Student: The target is an mRNA interferase from Olsenella: MTPLEQGDLVEVSFTPAVGHEPAKSRPAVVLSTYGFNCRSSLVVVAPVTSTNNGYPLHVPLSTGLVRGYVQVEVLRCLDLERRGYELLGVVPEATMTRVMSHVRSIFDLR

The starting binder is: GRYETMSKEELYEYMERQLRRAIEKRRRFLRENPGLSKERRRFIERLIENLEDALADVREARRA

Predicted complex (target, then binder):
């Protein structure tokens, strides 16, 4: 069971490096709901980068010690129970609203 | 919501379907718009690659 909620901010390893995704541990925003996380054993996450490369689906994030850009276009579906993670905090509601609008645009959901 | 009654296997199937639809939509968009700017084409190609990685994530979880 993965006790993570949509909007949680975690530190997690993205491995292995495939395509443009880095191999290192990075902050990531939880996109999927608690119910989904528990039932599927997967958590949908979008990594946070310190680099502003101007991509249209990036969302600025500054909370606690994390400052950067949520890369919604780089979302992954990870088993965080197996990978391990560290809870860093919670993403501000206004930021999550913007993040989730980009998620919906990728999948053509309202 | 709609996830409440799905088995774990049904959730994986749903996730794969949504990812495949999103990928195909972008592939079709590239085919139908050969005049896209280089920057815009590159971004969509990268999005496709990332969605393919997410699809692989789901497929690995189903086999585990």
């Amino acid at each position: 069971m993965t006790p993570l909620e949509q909007g949680d901010l975690v530190e997690v390893s993205f491995t292995p490096a495939v395509g443009h995704e880095p191999a290192k541990s990075r902050p990531a925003v939880v996109l999927s709901t608690y119910g989904f996380n528990c039932r599927s054993s997967l958590v949908v996450v979008a990594p946070v980068t310190s680099t502003n490369n101007g991509y249209p689906l990036h969302v600025p994030l500054s909370t606690g010690l994390v400052r950067g850009y949520v890369q919604v276009e780089v979302l992954r579906c990870l088993d965080l129970e197996r990978r391990g993670y560290e809870l860093l905090g919670v993403v501000p509601e206004a930021t999550m609203t913007r993040v989730m609008s980009h998620v919906r645009s990728i999948f053509d959901l309202r | 919501g709609r996830y409440e009654t799905m088995s774990k296997e049904e959730l994986y199937e749903y996730m794969e379907r949504q990812l495949r639809r999103a990928i195909e939509k972008r592939r079709r968009f590239l085919r139908e718009n050969p005049g896209l700017s280089k920057e815009r084409r590159r971004f969509i190609e990268r999005l496709i690659e990332n969605l393919e990685d997410a699809l692989a994530d789901v497929r690995e979880a189903r086999r585990a």

Tutor: All structures and outcomes here come from computation, not from measured affinities.

Student: The first round puts phenylalanine in place of binder Leu11, methionine in place of Leu47 and glutamate in place of Asp57. The leucines touch target Arg39 and Ser40, and Glu73, respectively; Asp57 salt-bridges target Arg76 and hydrogen-bonds to Cys77's backbone. Is the variant predicted to bind less well?

Tutor: Yes, far less well, with no reliable placement on the target. Longer glutamate may not fit Asp57's site, but any of the substitutions could be responsible.

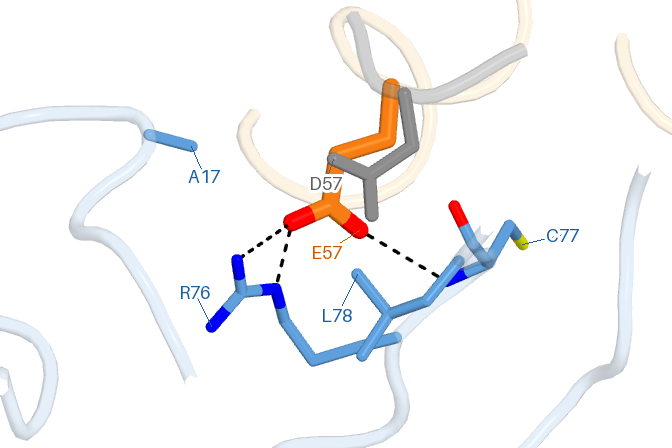
Glutamate in place of Asp57 near Arg76 and Cys77, with the old side chain gray, the new orange and target residues blue. The close-ups each come from a single predicted structure, whose polar contacts are dashed; some don't hold up in repeat predictions, and the text doesn't count them.

Student: Next, serine replaces Glu4, arginine Ser7 and alanine Val58. Glu4's backbone bonds to target Arg39, which Ser7 grazes; Val58 rests on target Cys77. Is predicted binding stronger or weaker?

Tutor: Weaker. The Arg39 contacts persist, but Ala58 scarcely reaches Cys77. Lost nonpolar contact is a plausible cause.

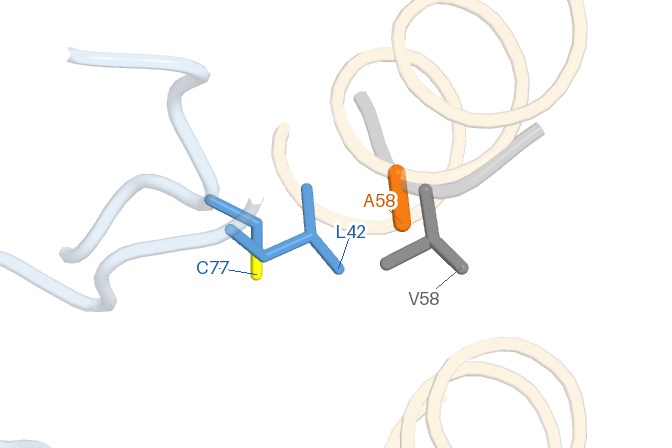
Alanine in place of Val58, beside target Leu42 and Cys77.

Student: Consider isoleucine in place of both Leu11 and Met15, with proline in place of Ala54. Leu11 meets target Arg39 and Ser40; Met15, target Phe36, Leu42 and Cys77; Ala54 brushes target Leu75 through Cys77. Should that raise or lower binding?

Tutor: Raise it, most likely, so this becomes the working design. Ile11 reaches target Phe36, Ile15 only skims it, and Pro54 settles against Leu75 and Arg76. These nonpolar shapes may fit better, though none can be credited alone.

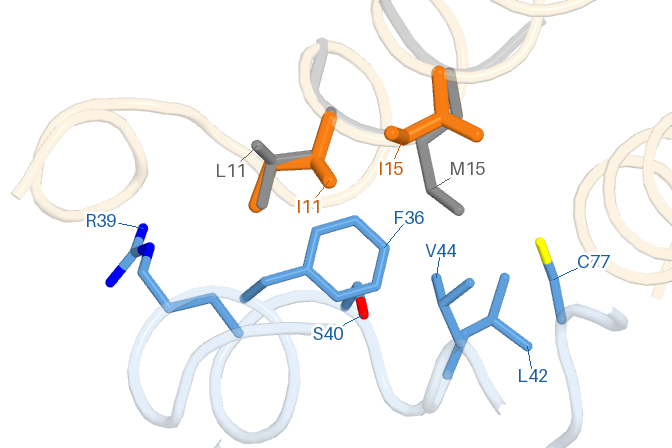
Isoleucines in place of Leu11 and Met15, near target Phe36, Arg39 and Leu42.

Student: Now phenylalanine replaces Tyr12, leucine Ala22 and glutamate Arg46. Tyr12 touches target Leu42 and bonds to Ser40's backbone; Ala22 meets target Phe107, and Arg46 target Tyr55. Would the modelled binding suffer?

Tutor: Yes, greatly. Phe12 lacks the hydroxyl for that bond, and Glu46 hardly reaches Tyr55. Leu22 adds target Ile106 while binder Leu19 loses Phe107, suggesting crowding.

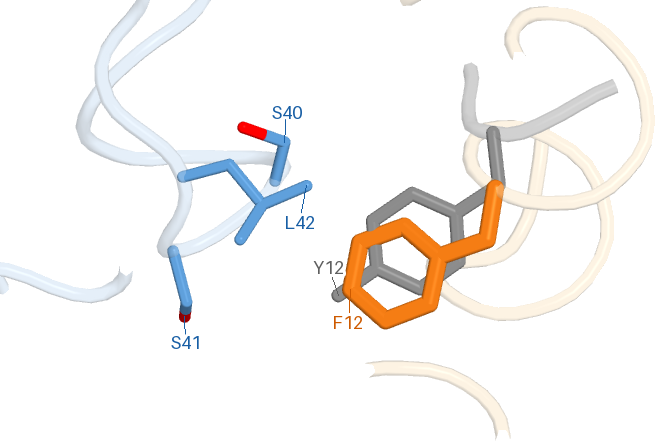
Phenylalanine in place of Tyr12, beside target Ser40 and Leu42.

Student: Is tyrosine alone in place of Asp57, the partner of target Arg76 and Cys77, predicted to bind more strongly or weakly?

Tutor: Far more weakly, and no dependable complex emerges. A bulky neutral ring cannot form the salt bridge. This site probably favors a short acid, consistent with the earlier glutamate variant.

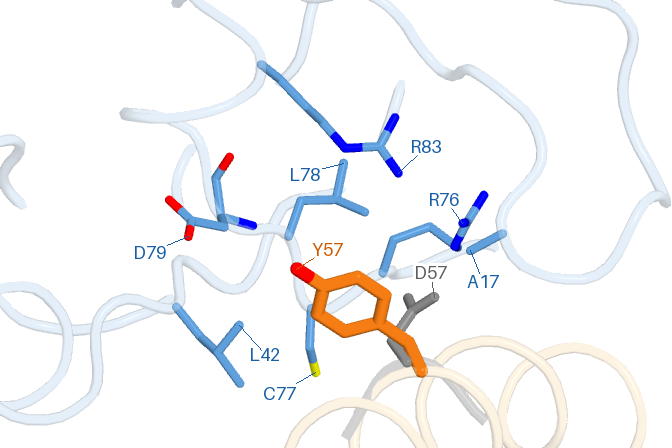
Tyrosine in place of Asp57, overlaid on the earlier pose near target Arg76 and Cys77.

Student: Take tyrosine in place of Ile15, tryptophan in place of Leu19 and valine in place of Phe43. The old residues respectively skim target Phe36, touch Phe107, and cover Tyr55, Pro56 and Leu57. Would expected binding rise or fall?

Tutor: Fall sharply. Tyr15 meets Phe36 and Trp19 adds target Val44, Leu75 and Cys77, but Val43 loses Leu57. Extra bulk may strain the fit while valine leaves a gap.

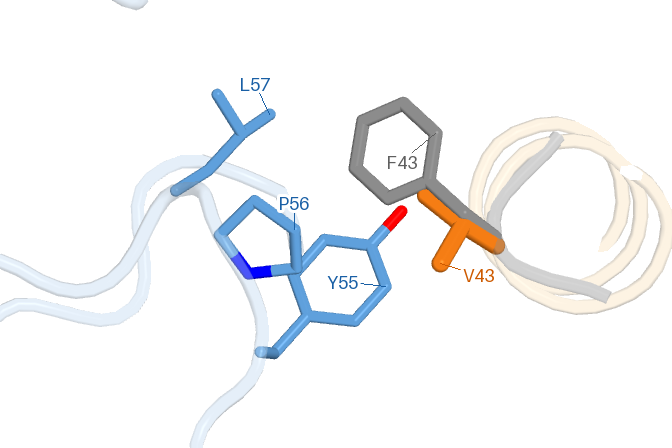
Valine in place of Phe43, beside target Tyr55, Pro56 and Leu57.

Student: Tyr3 touches target Gly35 and Phe36, and its backbone bonds to Arg39. Would phenylalanine in its place bind less well in the predictions?

Tutor: No, better, and it joins the working design. Phe3 keeps Phe36 and the backbone bond. No new contact explains the gain; perhaps this nonpolar spot prefers a ring without a hydroxyl.

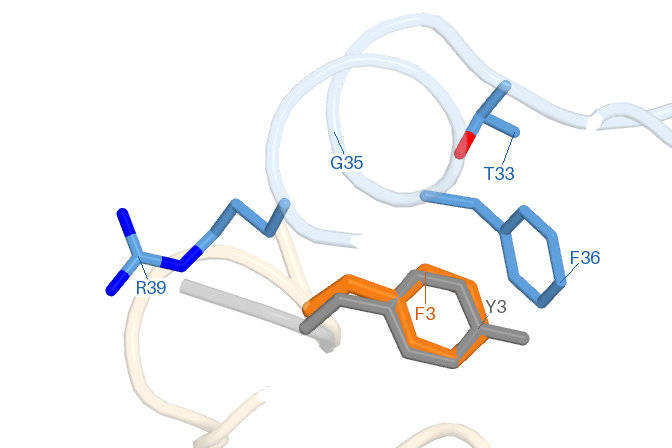
Phenylalanine in place of Tyr3, near target Gly35, Phe36 and Arg39.

Student: Aspartate replaces Thr5, glutamate Arg46 and threonine Asp53. Thr5 has no lasting partner, Arg46 touches target Tyr55, and Asp53 grazes target Arg76. Stronger or weaker, as modelled?

Tutor: Neither, so the working design stands. Asp5 stays free, Glu46 touches Tyr55 and Thr53 meets Arg76. Charge reversal at 46 seems tolerable, pointing suspicion at positions 12 and 22 for the earlier loss.

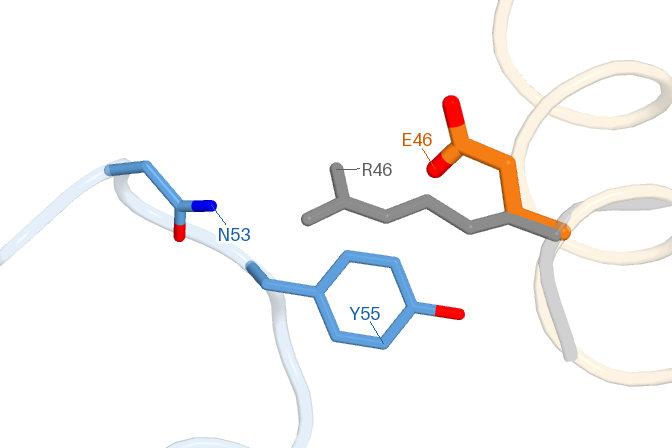
Glutamate in place of Arg46, near target Asn53 and Tyr55.

Student: Leu47 lies against target Glu73 and Ile106. Should phenylalanine in its place raise or lower binding?

Tutor: It would likely leave binding unchanged. The ring keeps Ile106 and trades Glu73 for target Leu57, while neighboring binder residues lose contacts with target Tyr55. Gains and losses may cancel.

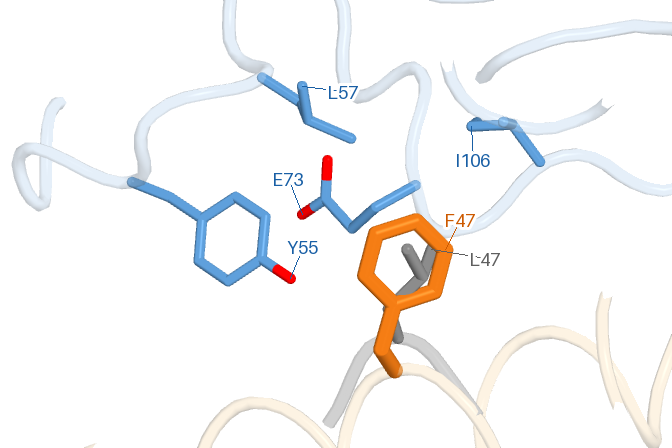
Phenylalanine in place of Leu47, among target Leu57, Glu73 and Ile106.

Student: Leucine replaces Glu4, isoleucine Leu19 and glycine Lys25. Glu4 brushes target Gly35 and Arg39, Leu19 touches target Phe107, and Lys25 salt-bridges target Asp108. Is this predicted to bind less well?

Tutor: No, about as well. Leu4 lies against Gly35 and Arg39, Ile19 keeps Phe107, and the salt bridge disappears. That bridge may be dispensable, or its loss offset.

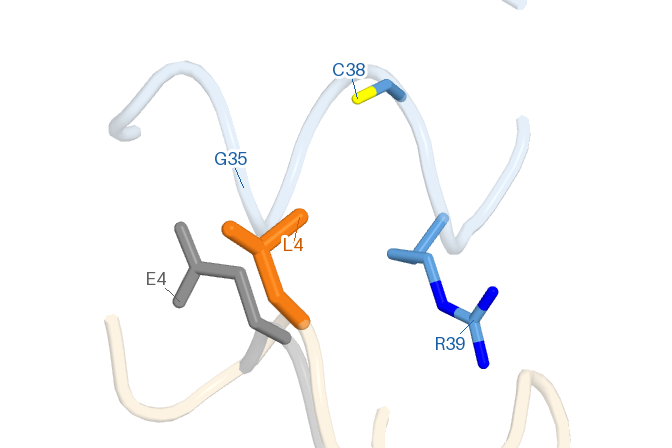
Leucine in place of Glu4, near target Gly35 and Arg39.

Student: Now leucine replaces Phe3, methionine Arg26 and isoleucine Phe43. Phe3 meets target Phe36; Arg26 bonds to the backbone of target Ser105 and Ile106; Phe43 covers target Tyr55 through Leu57. Is the computed binding stronger or weaker?

Tutor: Weaker. Leu3 loses Phe36, Ile43 loses Leu57, and Met26, unable to donate arginine's hydrogen bonds, has no stable partner. Each loss could contribute.

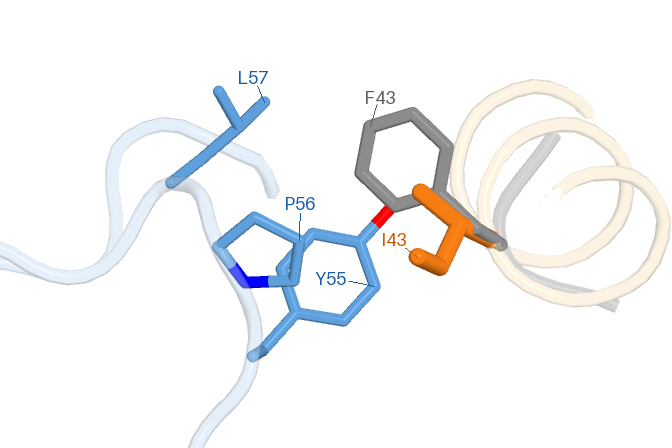
Isoleucine in place of Phe43, beside target Tyr55, Pro56 and Leu57.

Student: Threonine replaces Glu4, asparagine Ile11 and isoleucine Leu47. Glu4 grazes target Gly35 and Arg39; Ile11 touches target Phe36, Arg39 and Ser40; Leu47, target Glu73 and Ile106. Would you expect binding to rise or fall?

Tutor: Fall steeply. Thr4 sits free, Asn11 keeps only Phe36, Ile47 leaves both partners, and binder Phe3 loses its hold. Polar asparagine may suit this patch poorly, as may a branch near the backbone at 47.

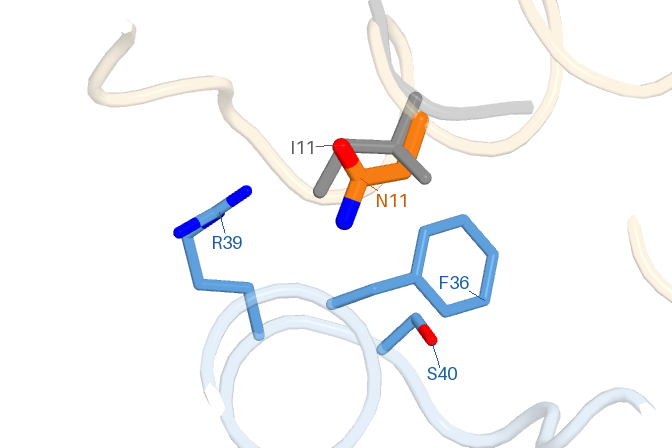
Asparagine in place of Ile11, near target Phe36, Arg39 and Ser40.

Student: Glutamine replaces Phe3, methionine Leu47 and arginine Asn50. Phe3 touches target Phe36, the other two touch target Glu73, and Leu47 also meets Ile106. Would predicted binding be poorer?

Tutor: Yes, much poorer. Met47 keeps both partners and Arg50 adds target Val74, but Gln3 loses Phe36, and binder Met6 loses its backbone bond to target Arg39. The missing ring is a suspect, though not tested alone.

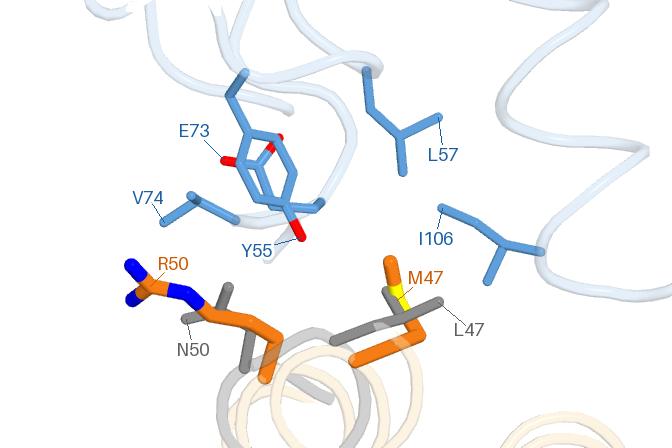
Methionine in place of Leu47 and arginine in place of Asn50, near target Glu73, Val74 and Ile106.

Student: What about only leucine in place of Glu4, which skims target Gly35 and Arg39? Stronger or weaker in the model?

Tutor: About on par. Leucine fits against both, but binder Phe3 loses its backbone bond to Arg39, possibly an even exchange.

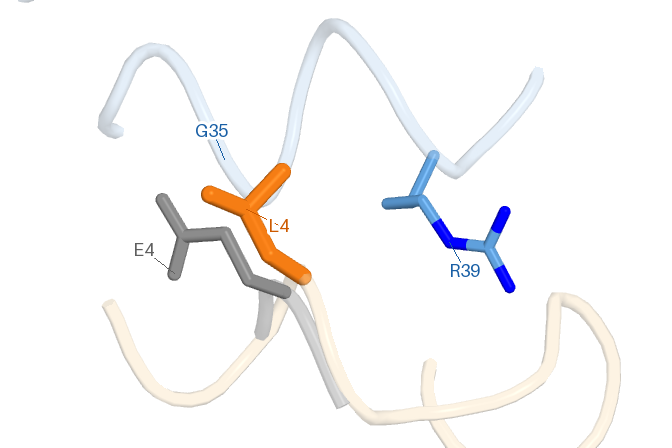
Leucine in place of Glu4, beside target Gly35 and Arg39.

Student: Lys8 touches target Ser40. Should arginine in its place raise or lower binding?

Tutor: Neither, most likely. Arginine keeps both the contact and the charge, and presumably offers nothing new.

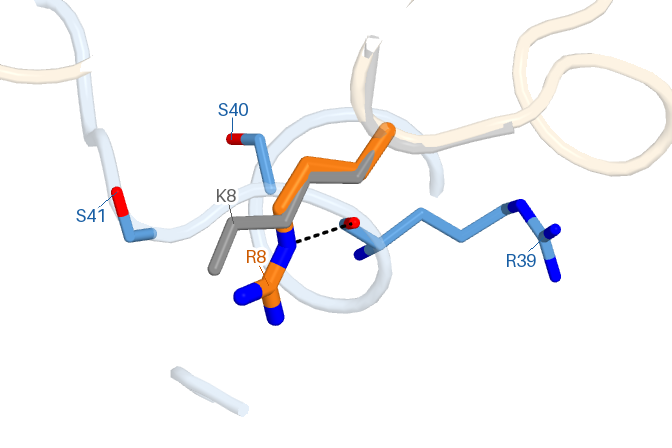
Arginine in place of Lys8, near target Ser40 and Ser41.

Student: Would methionine in place of Arg46, against target Tyr55, be expected to bind less well?

Tutor: No, about as well. It keeps Tyr55 and adds target Glu73, though binder Phe43 loses Tyr55. With glutamate also tolerated, charge here appears unimportant.

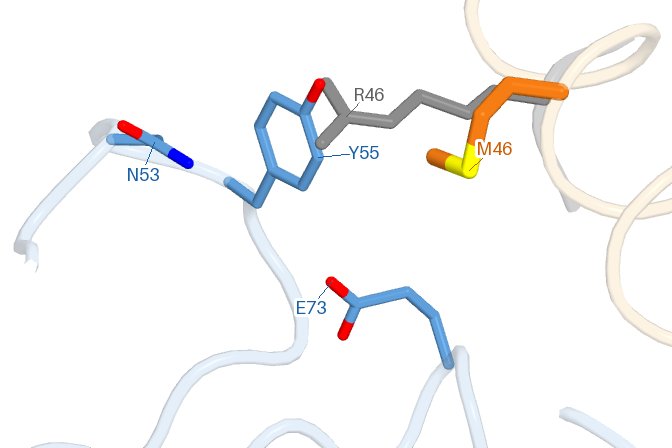
Methionine in place of Arg46, near target Tyr55 and Glu73.

Student: With aspartate in place of Lys25, which salt-bridges target Asp108, is predicted binding stronger or weaker?

Tutor: Neither. Asp25 touches target Leu109 instead. As the glycine variant suggested, the bridge seems to contribute little, perhaps because water competes for those charges.

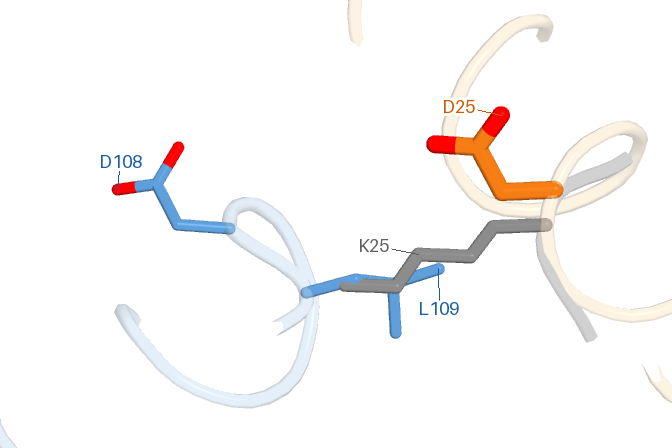
Aspartate in place of Lys25, near target Asp108 and Leu109.

Student: Which design is best overall, and what does this target want?

Tutor: The working design, carrying Phe3, Ile11, Ile15 and Pro54, has a confidently modelled interface and is predicted to outperform the start: GRFETMSKEEIYEYIERQLRRAIEKRRRFLRENPGLSKERRRFIERLIENLEDPLADVREARRA

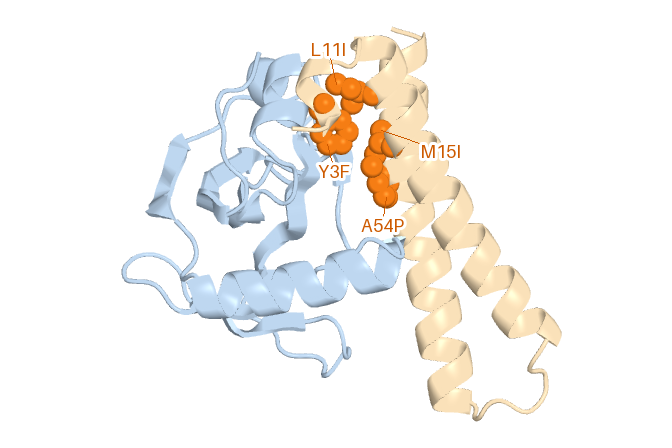
The final complex, with the target pale blue, the binder pale orange and side chains differing from the start as orange spheres.

Tutor: The predictions favor a short acid at binder position 57, facing target Arg76 and Cys77, and phenylalanine at 3, against target Phe36. Those preferences have support from single substitutions.

Grouped substitutions suggest keeping isoleucines at 11 and 15 by target Phe36, Pro54 by target Leu75, a ring at 43 reaching target Leu57, and Val58 on target Cys77. They also favor hydrogen-bond donors at 12 and 26, for the target backbone at Ser40 and at Ser105 and Ile106. Positions 4, 8, 25 and 46 tolerate some change, and 47 accepts leucine or phenylalanine.

Avoid a bulky neutral residue at 57 and, more tentatively, polar residues at 3 or 11 and extra bulk at 15, 19 or 22. More contacts alone do not ensure better predicted binding.